Tuning an antibody against a bacterial nucleotidyl transferase domain

One aspartate, sitting on a strand of the target, meets three antibody residues at once: an arginine, a tyrosine and the backbone of a glycine. It belongs to a bacterial polymerase nucleotidyl transferase domain-containing protein, and the binder is an antibody Fv. Every structure and binding effect here is a computed estimate, plausible perhaps, but not measured.

Target sequence: MSIPATHILKIRPICAKYGVRSLAIFGSTARGEASSDSDVDMLVTFSRPVSFLTLVALERELTEMLGREVDLQTEAALSPYLRDRILKDRQVVYAA

Starting antibody: VH: QVQLVQSGAEVKKPGASVKVSCKASGYTITKYSLNWMRQAPGQGLEWMGWIQRYDIEITYADKFQGRVTFTLDTSISTAYMELSRLRSDDTAVYYCARNTGLEMLPPKYWGQGTLVTVSS VL: DVVMTQSPLSLPVTLGQPASISCRSSQSLLNSEGTSMLHWYLQKPGQSPQLLIYLASLRASGVPDRFSGSGSGTDFTLKISRVEAEDVGVYYCMQRSQGLPTFGQGTKLEIK

The predicted pose of the binder on its target:
């Protein structure tokens, strides 16, 4: 199950507020294999470095807006083993 | 949905070893760090260590160093904790618990626990 | 290792009344940005632990707003504004600031 287009439009002002450069979904949601109860895996990059609390605040606000748990990761934190797979499967939902 | 399902209860004699399994579903097991905790009857929680995501590093708490081994079988999405040279004070419920993508946050998903009883 | 000390260890409470649990750490739990890396779990009877509060004051999803966390650095408090029957269990604070994660001894909350 993918993210509805109306929710994708609501992602834009949240991403702009937090200075997001890109936001993508990946994992089972990006592949269309997720149930409606599944967490949404998201990968974020920023125009400038952000604090840990900013990452947590973004995750909480996206969760609230989607009505589903968002599991946020940064690209810098990806291991080399996972990076190529995640980047290959991702679906970009916001780019500044 | 993320689920962690652990193997069933075990009864062991002192000096034996035990191997507890933790099968992950709803995600790729190497993508997130996996913690092991235990809880003796009537006691608090104790962190035993973790496998960092994608086998970057395994850390054992000092108390268990030399007696515990964490392993991972990605082909069946299952993690294992093996504790050797068991003593009666190793009687506990053992838990696996998964971190989220923001690794410094506490573990969010917990297995149901595995009771290991060590008695003569 | 960072030692986490809870008080009280046993907390009998009348249904509908407030409850308060203290957690004190042997070292500051502030990260480099001033965020307290202190978390609270509830373990209900016969269940695995469930996350209640993280980063001292943020409620996990699905946690009722009668639960609140406060404190910073070394001294932390979990409050329940009105205790309900389903709140029975053992409450643990947990630190994950640096080094190995450690838990408090637990506070057993019971309805008297």
């Amino acid at each position: 199950m993918s993210i509805p287009a109306t929710h994708i439009l609501k992602i834009r002002p949240i991403c702009a507020k937090y200075g997001v450069r890109s936001l993508a979904i990946f994992g089972s949601t990006a592949r269309g294999e997720a149930s409606s109860d599944s967490d949404v895996d998201m990968l974020v990059t920023f125009s400038r470095p952000v604090s840990f609390l900013t990452l947590v605040a973004l995750e909480r606000e996206l969760t609230e807006m989607l009505g589903r748990e968002v599991d946020l990761q940064t690209e810098a934190a990806l291991s080399p083993y996972l990076r190529d797979r995640i980047l290959k499967d991702r679906q970009v939902v916001y780019a500044a | 949905q993320v689920q962690l399902v652990q193997s069933g209860a075990e009864v062991k004699k002192p000096g034996a070893s035990v191997k507890v399994s933790c099968k992950a579903s709803g995600y790729t097991i190497t993508k997130y760090s996996l913690n092991w905790m235990r809880q003796a009857p009537g006691q608090g929680l104790e962190w035993m260590g973790w496998i960092q995501r994608y086998d970057i590093e395994i850390t054992y708490a000092d108390k268990f160093q030399g007696r515990v081994t964490f392993t991972l079988d990605t082909s069946i999405s299952t993690a294992y904790m093996e504790l050797s040279r068991l003593r009666s004070d190793d009687t506990a419920v053992y838990y696996c618990a998964r971190n989220t993508g923001l690794e410094m946050l506490p573990p969010k998903y917990w297995g149901q626990g595995t009771l290991v009883t060590v008695s003569s | 290792d960072v030692v986490m000390t809870q008080s009280p260890l046993s907390l009998p409470v009348t249904l509908g009344q407030p409850a308060s649990i203290s957690c004190r750490s042997s070292q500051s739990l502030l990260n480099s940005e001033g965020t307290s890396m202190l978390h609270w779990y509830l373990q209900k009877p016969g269940q695995s632990p469930q996350l209640l509060i993280y980063l001292a004051s943020l409620r996990a999803s699905g946690v009722p707003d009668r639960f609140s966390g406060s404190g910073s650095g070394t001294d932390f408090t979990l409050k329940i504004s009105r205790v309900e029957a389903e709140d029975v269990g053992v409450y643990y604070c947990m630190q994950r600031s640096q080094g190995l994660p450690t838990f408090g001894q637990g506070t057993k909350l019971e309805i008297k």

That aspartate is Asp71. The site also includes the acids Asp39, Asp41 and Glu69, and a helix bearing Phe52, Leu55, Val56, Glu59 and Arg60. Target residues have no prefix, while antibody residues take H: or L: for the heavy or light chain, numbered sequentially along each. Every step makes one mutation in the parent, the best design so far.

Step 1. If H:G101D is made in CDR-H3, does binding suffer? Prediction: yes, severely. The backbone of H:Gly101 hydrogen-bonds to Asp71, and with aspartate in its place the antibody has no reliably modelled position on the target. There are no new contacts to inspect, but a side chain may crowd the strand, and an acidic one would also repel Asp71. Glycine stays.

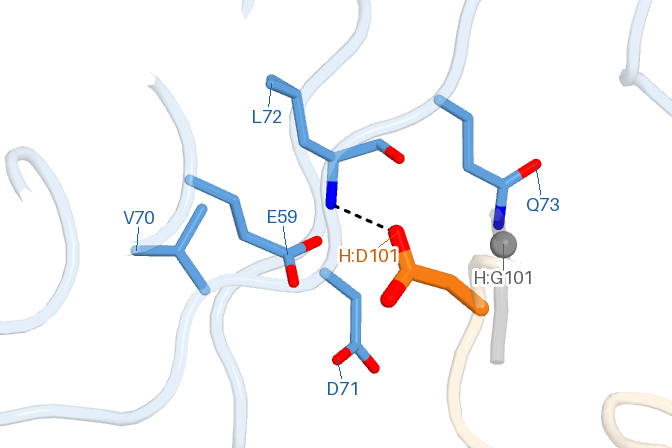
H:G101D beside Glu59 and Val70 through Gln73, with the old side chain gray, the new one orange and target residues blue. Throughout, dashed lines are the polar contacts of just the one model drawn; the text counts only contacts that most of the models share.

Step 2. What is the effect of the framework mutation L:Y54N on binding? Prediction: neutral. Tyrosine hydrogen-bonds to Arg60, whereas the shorter asparagine finds no lasting partner. Meanwhile H:Leu102 picks up Phe52 and Glu59, and L:Leu55 picks up Leu53, which may offset the loss. The parent is kept.

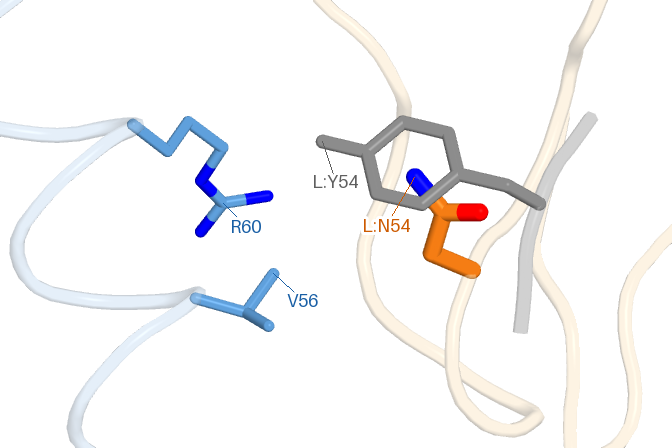
L:Y54N with target residues Val56 and Arg60.

Step 3. Does the antibody bind better or worse after H:L105Y in CDR-H3? Prediction: worse. Leucine rests against Phe52. Tyrosine keeps that contact, reaches Val56 and Glu59, and hydrogen-bonds to the latter, while H:Leu102 also meets Phe52. These added contacts do not explain the decline, and leucine stays.

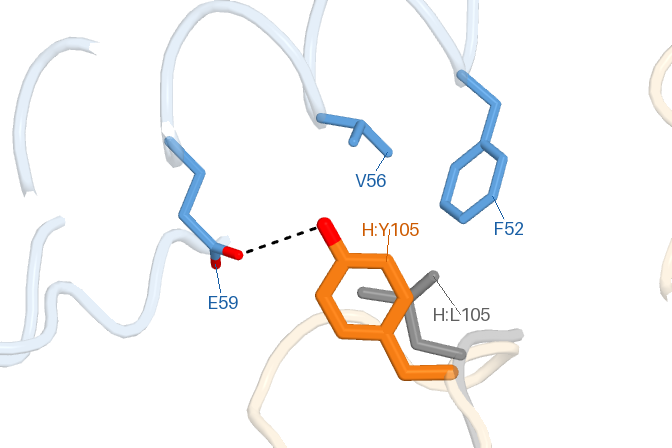
H:L105Y with target residues Phe52, Val56 and Glu59.

Step 4. Is H:Y109W, at the end of CDR-H3, a gain-of-affinity mutation? Prediction: no, affinity is about the same. Tyrosine's hydrogen bond to Asp39 gives way to tryptophan lying against the same loop residue. Elsewhere, H:Leu102 gains packing with Glu59, and L:Glu33 with Phe52. The trade appears even and is not adopted.

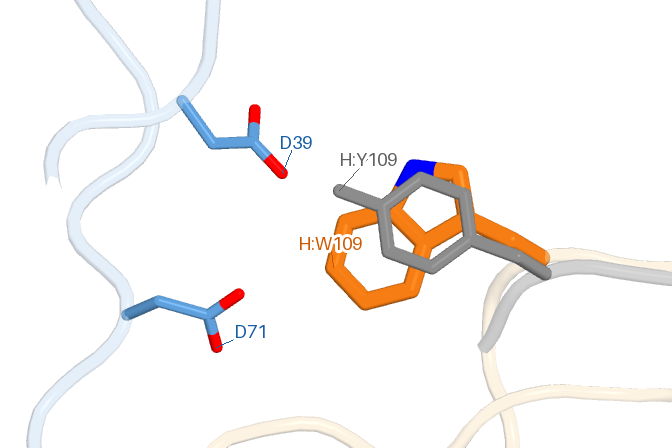
H:Y109W with target residues Asp39 and Asp71.

Step 5. Is L:L55P in CDR-L2 affinity-enhancing, affinity-reducing or affinity-neutral? Prediction: strongly affinity-reducing. Leucine covers Phe52 and Val56 on the helix, and the proline variant yields no trustworthy bound arrangement. Proline has less reach and restricts the backbone, so it may both uncover this hydrophobic patch and distort the loop. The parent stands.

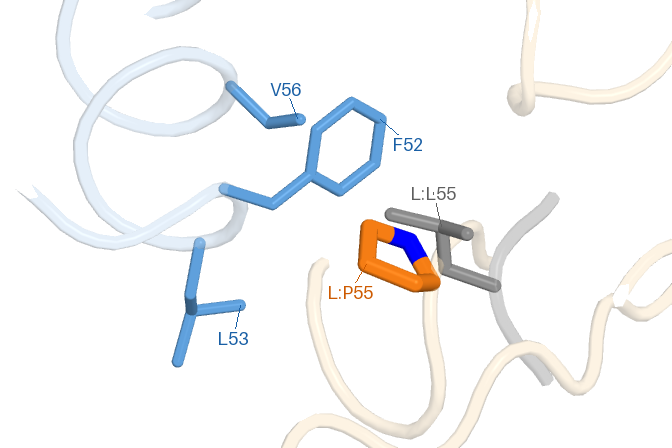
L:L55P with target residues Phe52, Leu53 and Val56.

Step 6. If L:S61Y is made in CDR-L2, does binding suffer? Prediction: no, it improves. Serine offers a hydrogen bond to Glu69. Tyrosine instead lies against Thr63 and Glu69 and hydrogen-bonds to the backbone of Gly67. The larger ring probably helps by spanning the helix and the loop that follows it. This design becomes the parent.

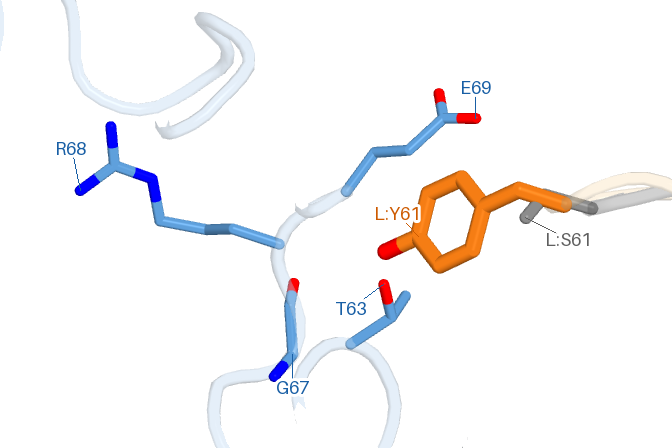
L:S61Y with target residues Thr63, Gly67, Arg68 and Glu69.

Step 7. What does H:L102Y in CDR-H3 do to binding, in brief? Prediction: a large negative effect. Leucine nestles against Leu55 and Val56 while its backbone pairs with that of Leu72. Tyrosine touches Phe52, Leu55, Glu59 and Leu72 and still bonds to the Leu72 backbone. However, Asp71 loses its salt bridge with H:Arg98 and its hydrogen bond with H:Gly101, and L:Met37 leaves Phe52. The bulky ring seems to unseat the loop, so leucine stays.

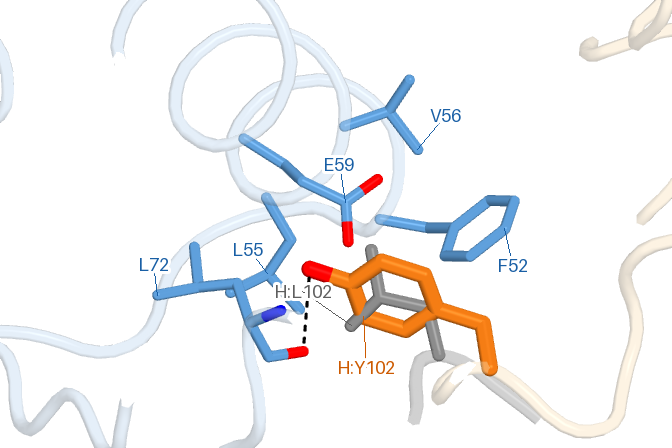
H:L102Y with target residues Phe52, Leu55, Val56, Glu59 and Leu72.

Step 8. Is binding better or worse after H:L105N? Prediction: neither, it should be similar. Asparagine sits against Phe52 as leucine does, although L:Met37 loses touch with that ring. Taken with the earlier tyrosine, this suggests that modest size matters more here than hydrophobicity. The parent is unchanged.

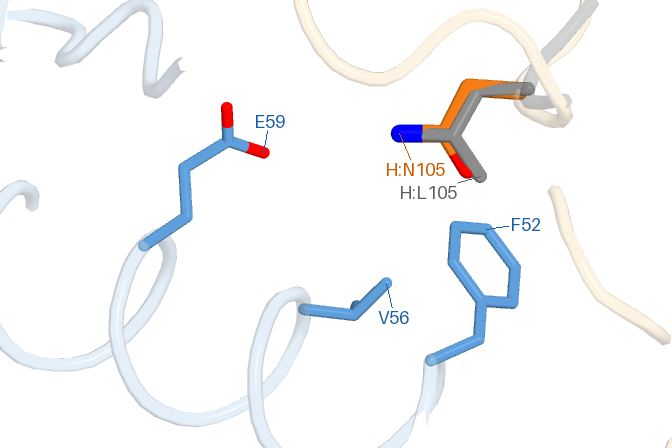
H:L105N with target residues Phe52, Val56 and Glu59.

Step 9. Does H:K31V in CDR-H1 bring a gain in affinity? Prediction: yes, affinity improves. The parent's lysine forms a salt bridge with Asp41, while valine leans on Phe26. H:Tyr32 also gives up its hydrogen bond to Asp71. A compact nonpolar group against an aromatic ring may be worth more than a flexible charge pair that competes with water. The mutation is carried forward.

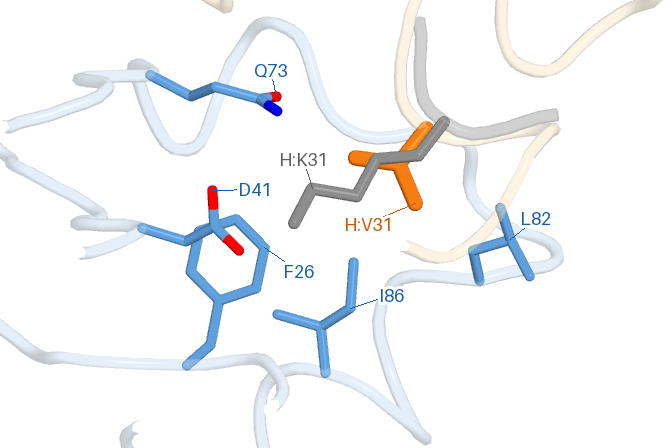
H:K31V with target residues Phe26, Asp41, Gln73, Leu82 and Ile86.

Step 10. Does H:G101L count as enhancing, reducing or neutral for affinity? Prediction: affinity-reducing. Leucine lies along Asp71, Leu72 and Gln73, but glycine's backbone hydrogen bond to Asp71 disappears. So do the backbone pairing of H:Leu102 with Leu72 and the contact of L:Met37 with Phe52. As with aspartate, a side chain here probably keeps the loop from settling against the strand. Glycine is retained.

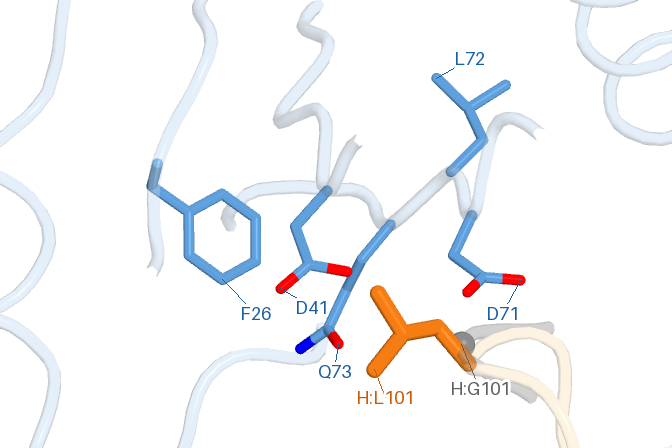
H:G101L with target residues Phe26, Asp41, Asp71, Leu72 and Gln73.

Step 11. Does binding suffer if H:T100K is made in CDR-H3? Prediction: no, it gets stronger. Threonine only grazes Asp71. Lysine extends along that residue, forms salt bridges with Glu59, Glu69 and Asp71, and hydrogen-bonds to the backbone of Val70. Its long arm and positive tip appear well matched to this cluster of acids. The mutation joins the parent.

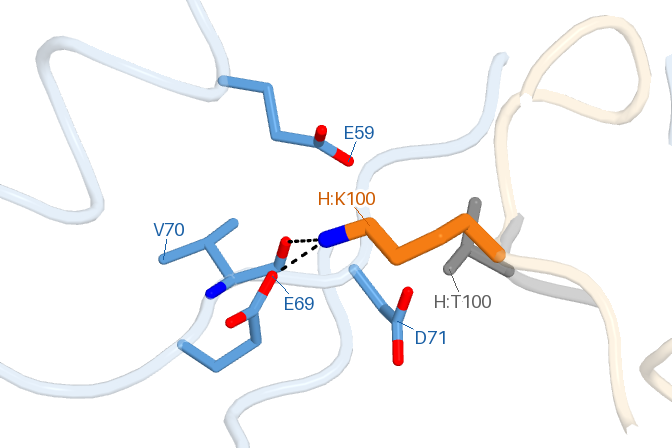
H:T100K with target residues Glu59, Glu69, Val70 and Asp71.

Step 12. What is the effect of H:L102D on binding? Prediction: negative. Leucine now contacts Leu55, Val56, Glu59 and Leu72, whereas aspartate touches Phe52 and Leu55 and loses the backbone pairing with Leu72. H:Lys100 loses its Val70 bond and its packing against Asp71, though H:Tyr109 gains a hydrogen bond to Asp71. An acid is probably ill suited to a greasy spot beside Glu59, and the mutation is dropped.

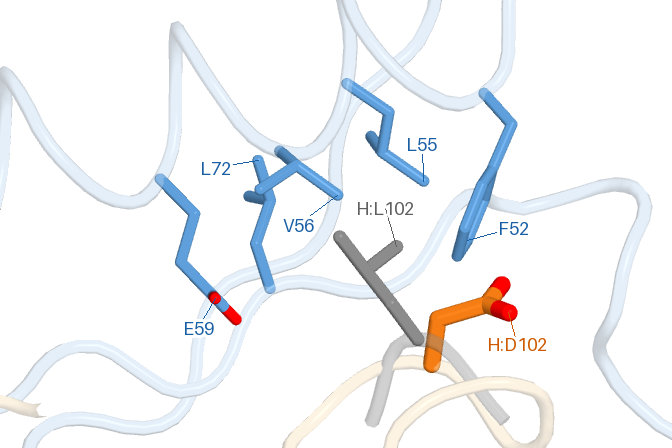
H:L102D with target residues Phe52, Leu55, Val56, Glu59 and Leu72.

Step 13. With H:Val31 and H:Lys100 now present, does the antibody bind better or worse after H:L102Y? Prediction: worse. Tyrosine preserves the Leu72 backbone pairing and the Leu55 contact, but trades packing with Val56, Glu59 and Leu72 for Phe52. H:Lys100 loses its Val70 bond and Asp71 packing, and H:Lys108 no longer lies against Glu69. Again the ring seems to disturb its neighbours, and leucine stays.

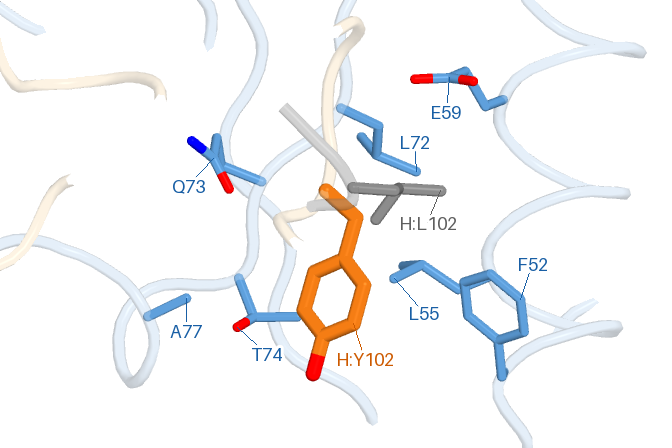
H:L102Y with target residues including Phe52, Leu55, Glu59 and Leu72.

Step 14. Is L:R59N in CDR-L2 a gain-of-affinity mutation? Prediction: no, affinity is essentially unchanged. Both residues hydrogen-bond to Arg60 through their own backbone, which likely explains why the swap matters so little. The parent keeps arginine.

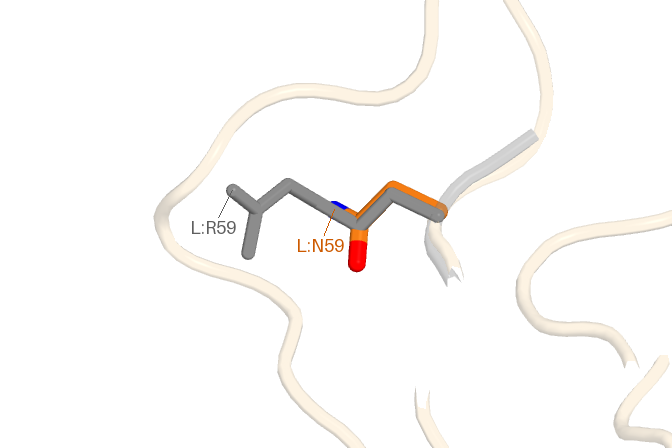
L:R59N, with no target residue near enough to be drawn.

Step 15. Which describes H:Y54R in CDR-H2: affinity-enhancing, affinity-reducing or affinity-neutral? Prediction: affinity-neutral. Tyrosine rests on Ala77, Leu78 and Ser79, while arginine merely skims Ala76 through Pro80. H:Lys100 also loses its salt bridge to Asp71. The contacts do not show why these losses cost so little. Tyrosine remains.

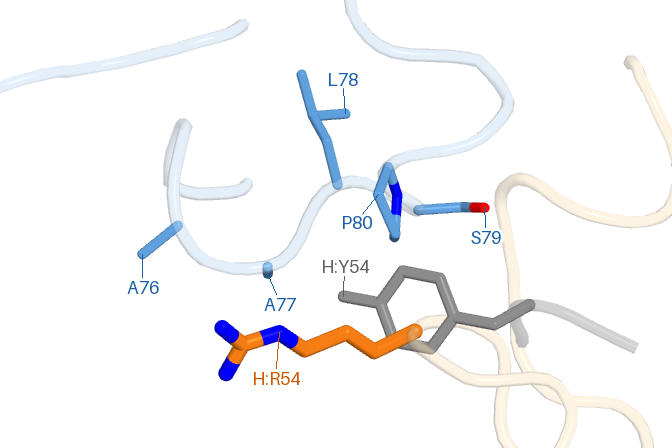
H:Y54R with target residues Ala76 through Pro80.

Step 16. If L:Y61F is made, does binding suffer? Prediction: no, it holds steady. Phenylalanine keeps tyrosine's packing with Thr63, Gly67, Arg68 and Glu69, but lacks the hydroxyl that bonds to the Gly67 backbone. The advantage over serine therefore seems to come mainly from the ring. The parent keeps tyrosine.

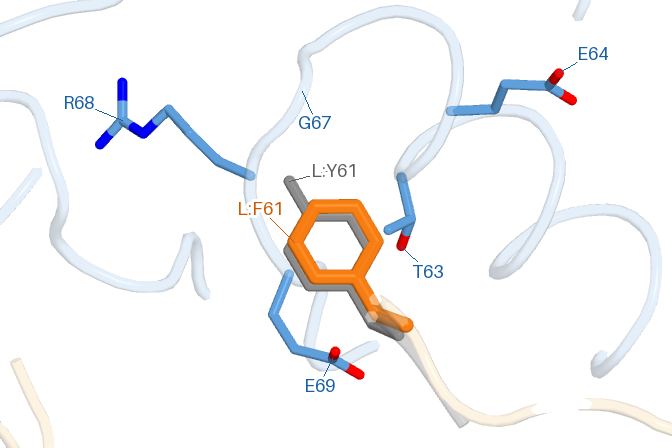
L:Y61F with target residues Thr63, Glu64, Gly67, Arg68 and Glu69.

The best design overall carries L:S61Y, H:K31V and H:T100K. It is predicted to bind far better than the starting antibody, with a confidently modelled interface.

Final antibody: VH: QVQLVQSGAEVKKPGASVKVSCKASGYTITVYSLNWMRQAPGQGLEWMGWIQRYDIEITYADKFQGRVTFTLDTSISTAYMELSRLRSDDTAVYYCARNKGLEMLPPKYWGQGTLVTVSS VL: DVVMTQSPLSLPVTLGQPASISCRSSQSLLNSEGTSMLHWYLQKPGQSPQLLIYLASLRAYGVPDRFSGSGSGTDFTLKISRVEAEDVGVYYCMQRSQGLPTFGQGTKLEIK

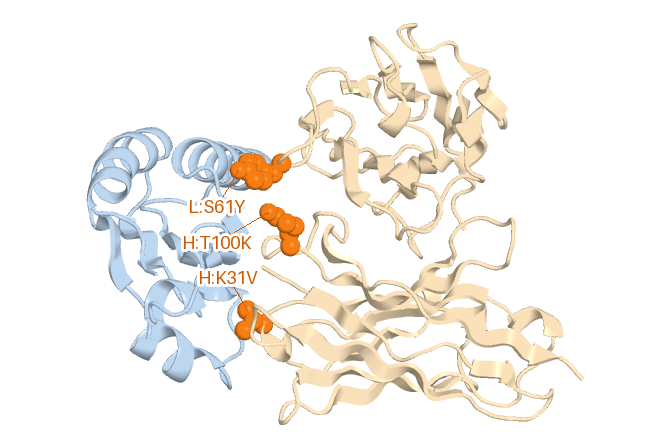
The whole final complex, with the target pale blue, the antibody pale orange and the side chains changed by H:K31V, H:T100K and L:S61Y as orange spheres.

So what does this target want from a binder? The predictions favor a CDR-H3 that hugs the Asp71 strand, with glycine at H:101 and leucine at H:102 making backbone hydrogen bonds while the leucine side chain fits against Leu55 and Val56. They favor positive charge facing the acidic cluster, supplied by H:Lys100 alongside H:Arg98 and H:Lys108. Around Phe52, the modelled interface relies on nonpolar cover from L:Leu55, L:Met37, H:Met104 and H:Leu105, though asparagine can replace the last. Farther out, a small hydrophobic residue is preferred at H:31, beside Phe26, and an aromatic ring at L:61, across Thr63 and Glu69.

The same predictions argue against adding a side chain at H:101, placing an acid at H:102, putting a bulky tyrosine at H:102 or H:105, or introducing proline at L:55. The swaps tried at L:54, L:59, H:54 and H:109 make little computed difference. Extra contacts at a mutated position are an unreliable guide, so check what its neighbours give up as well.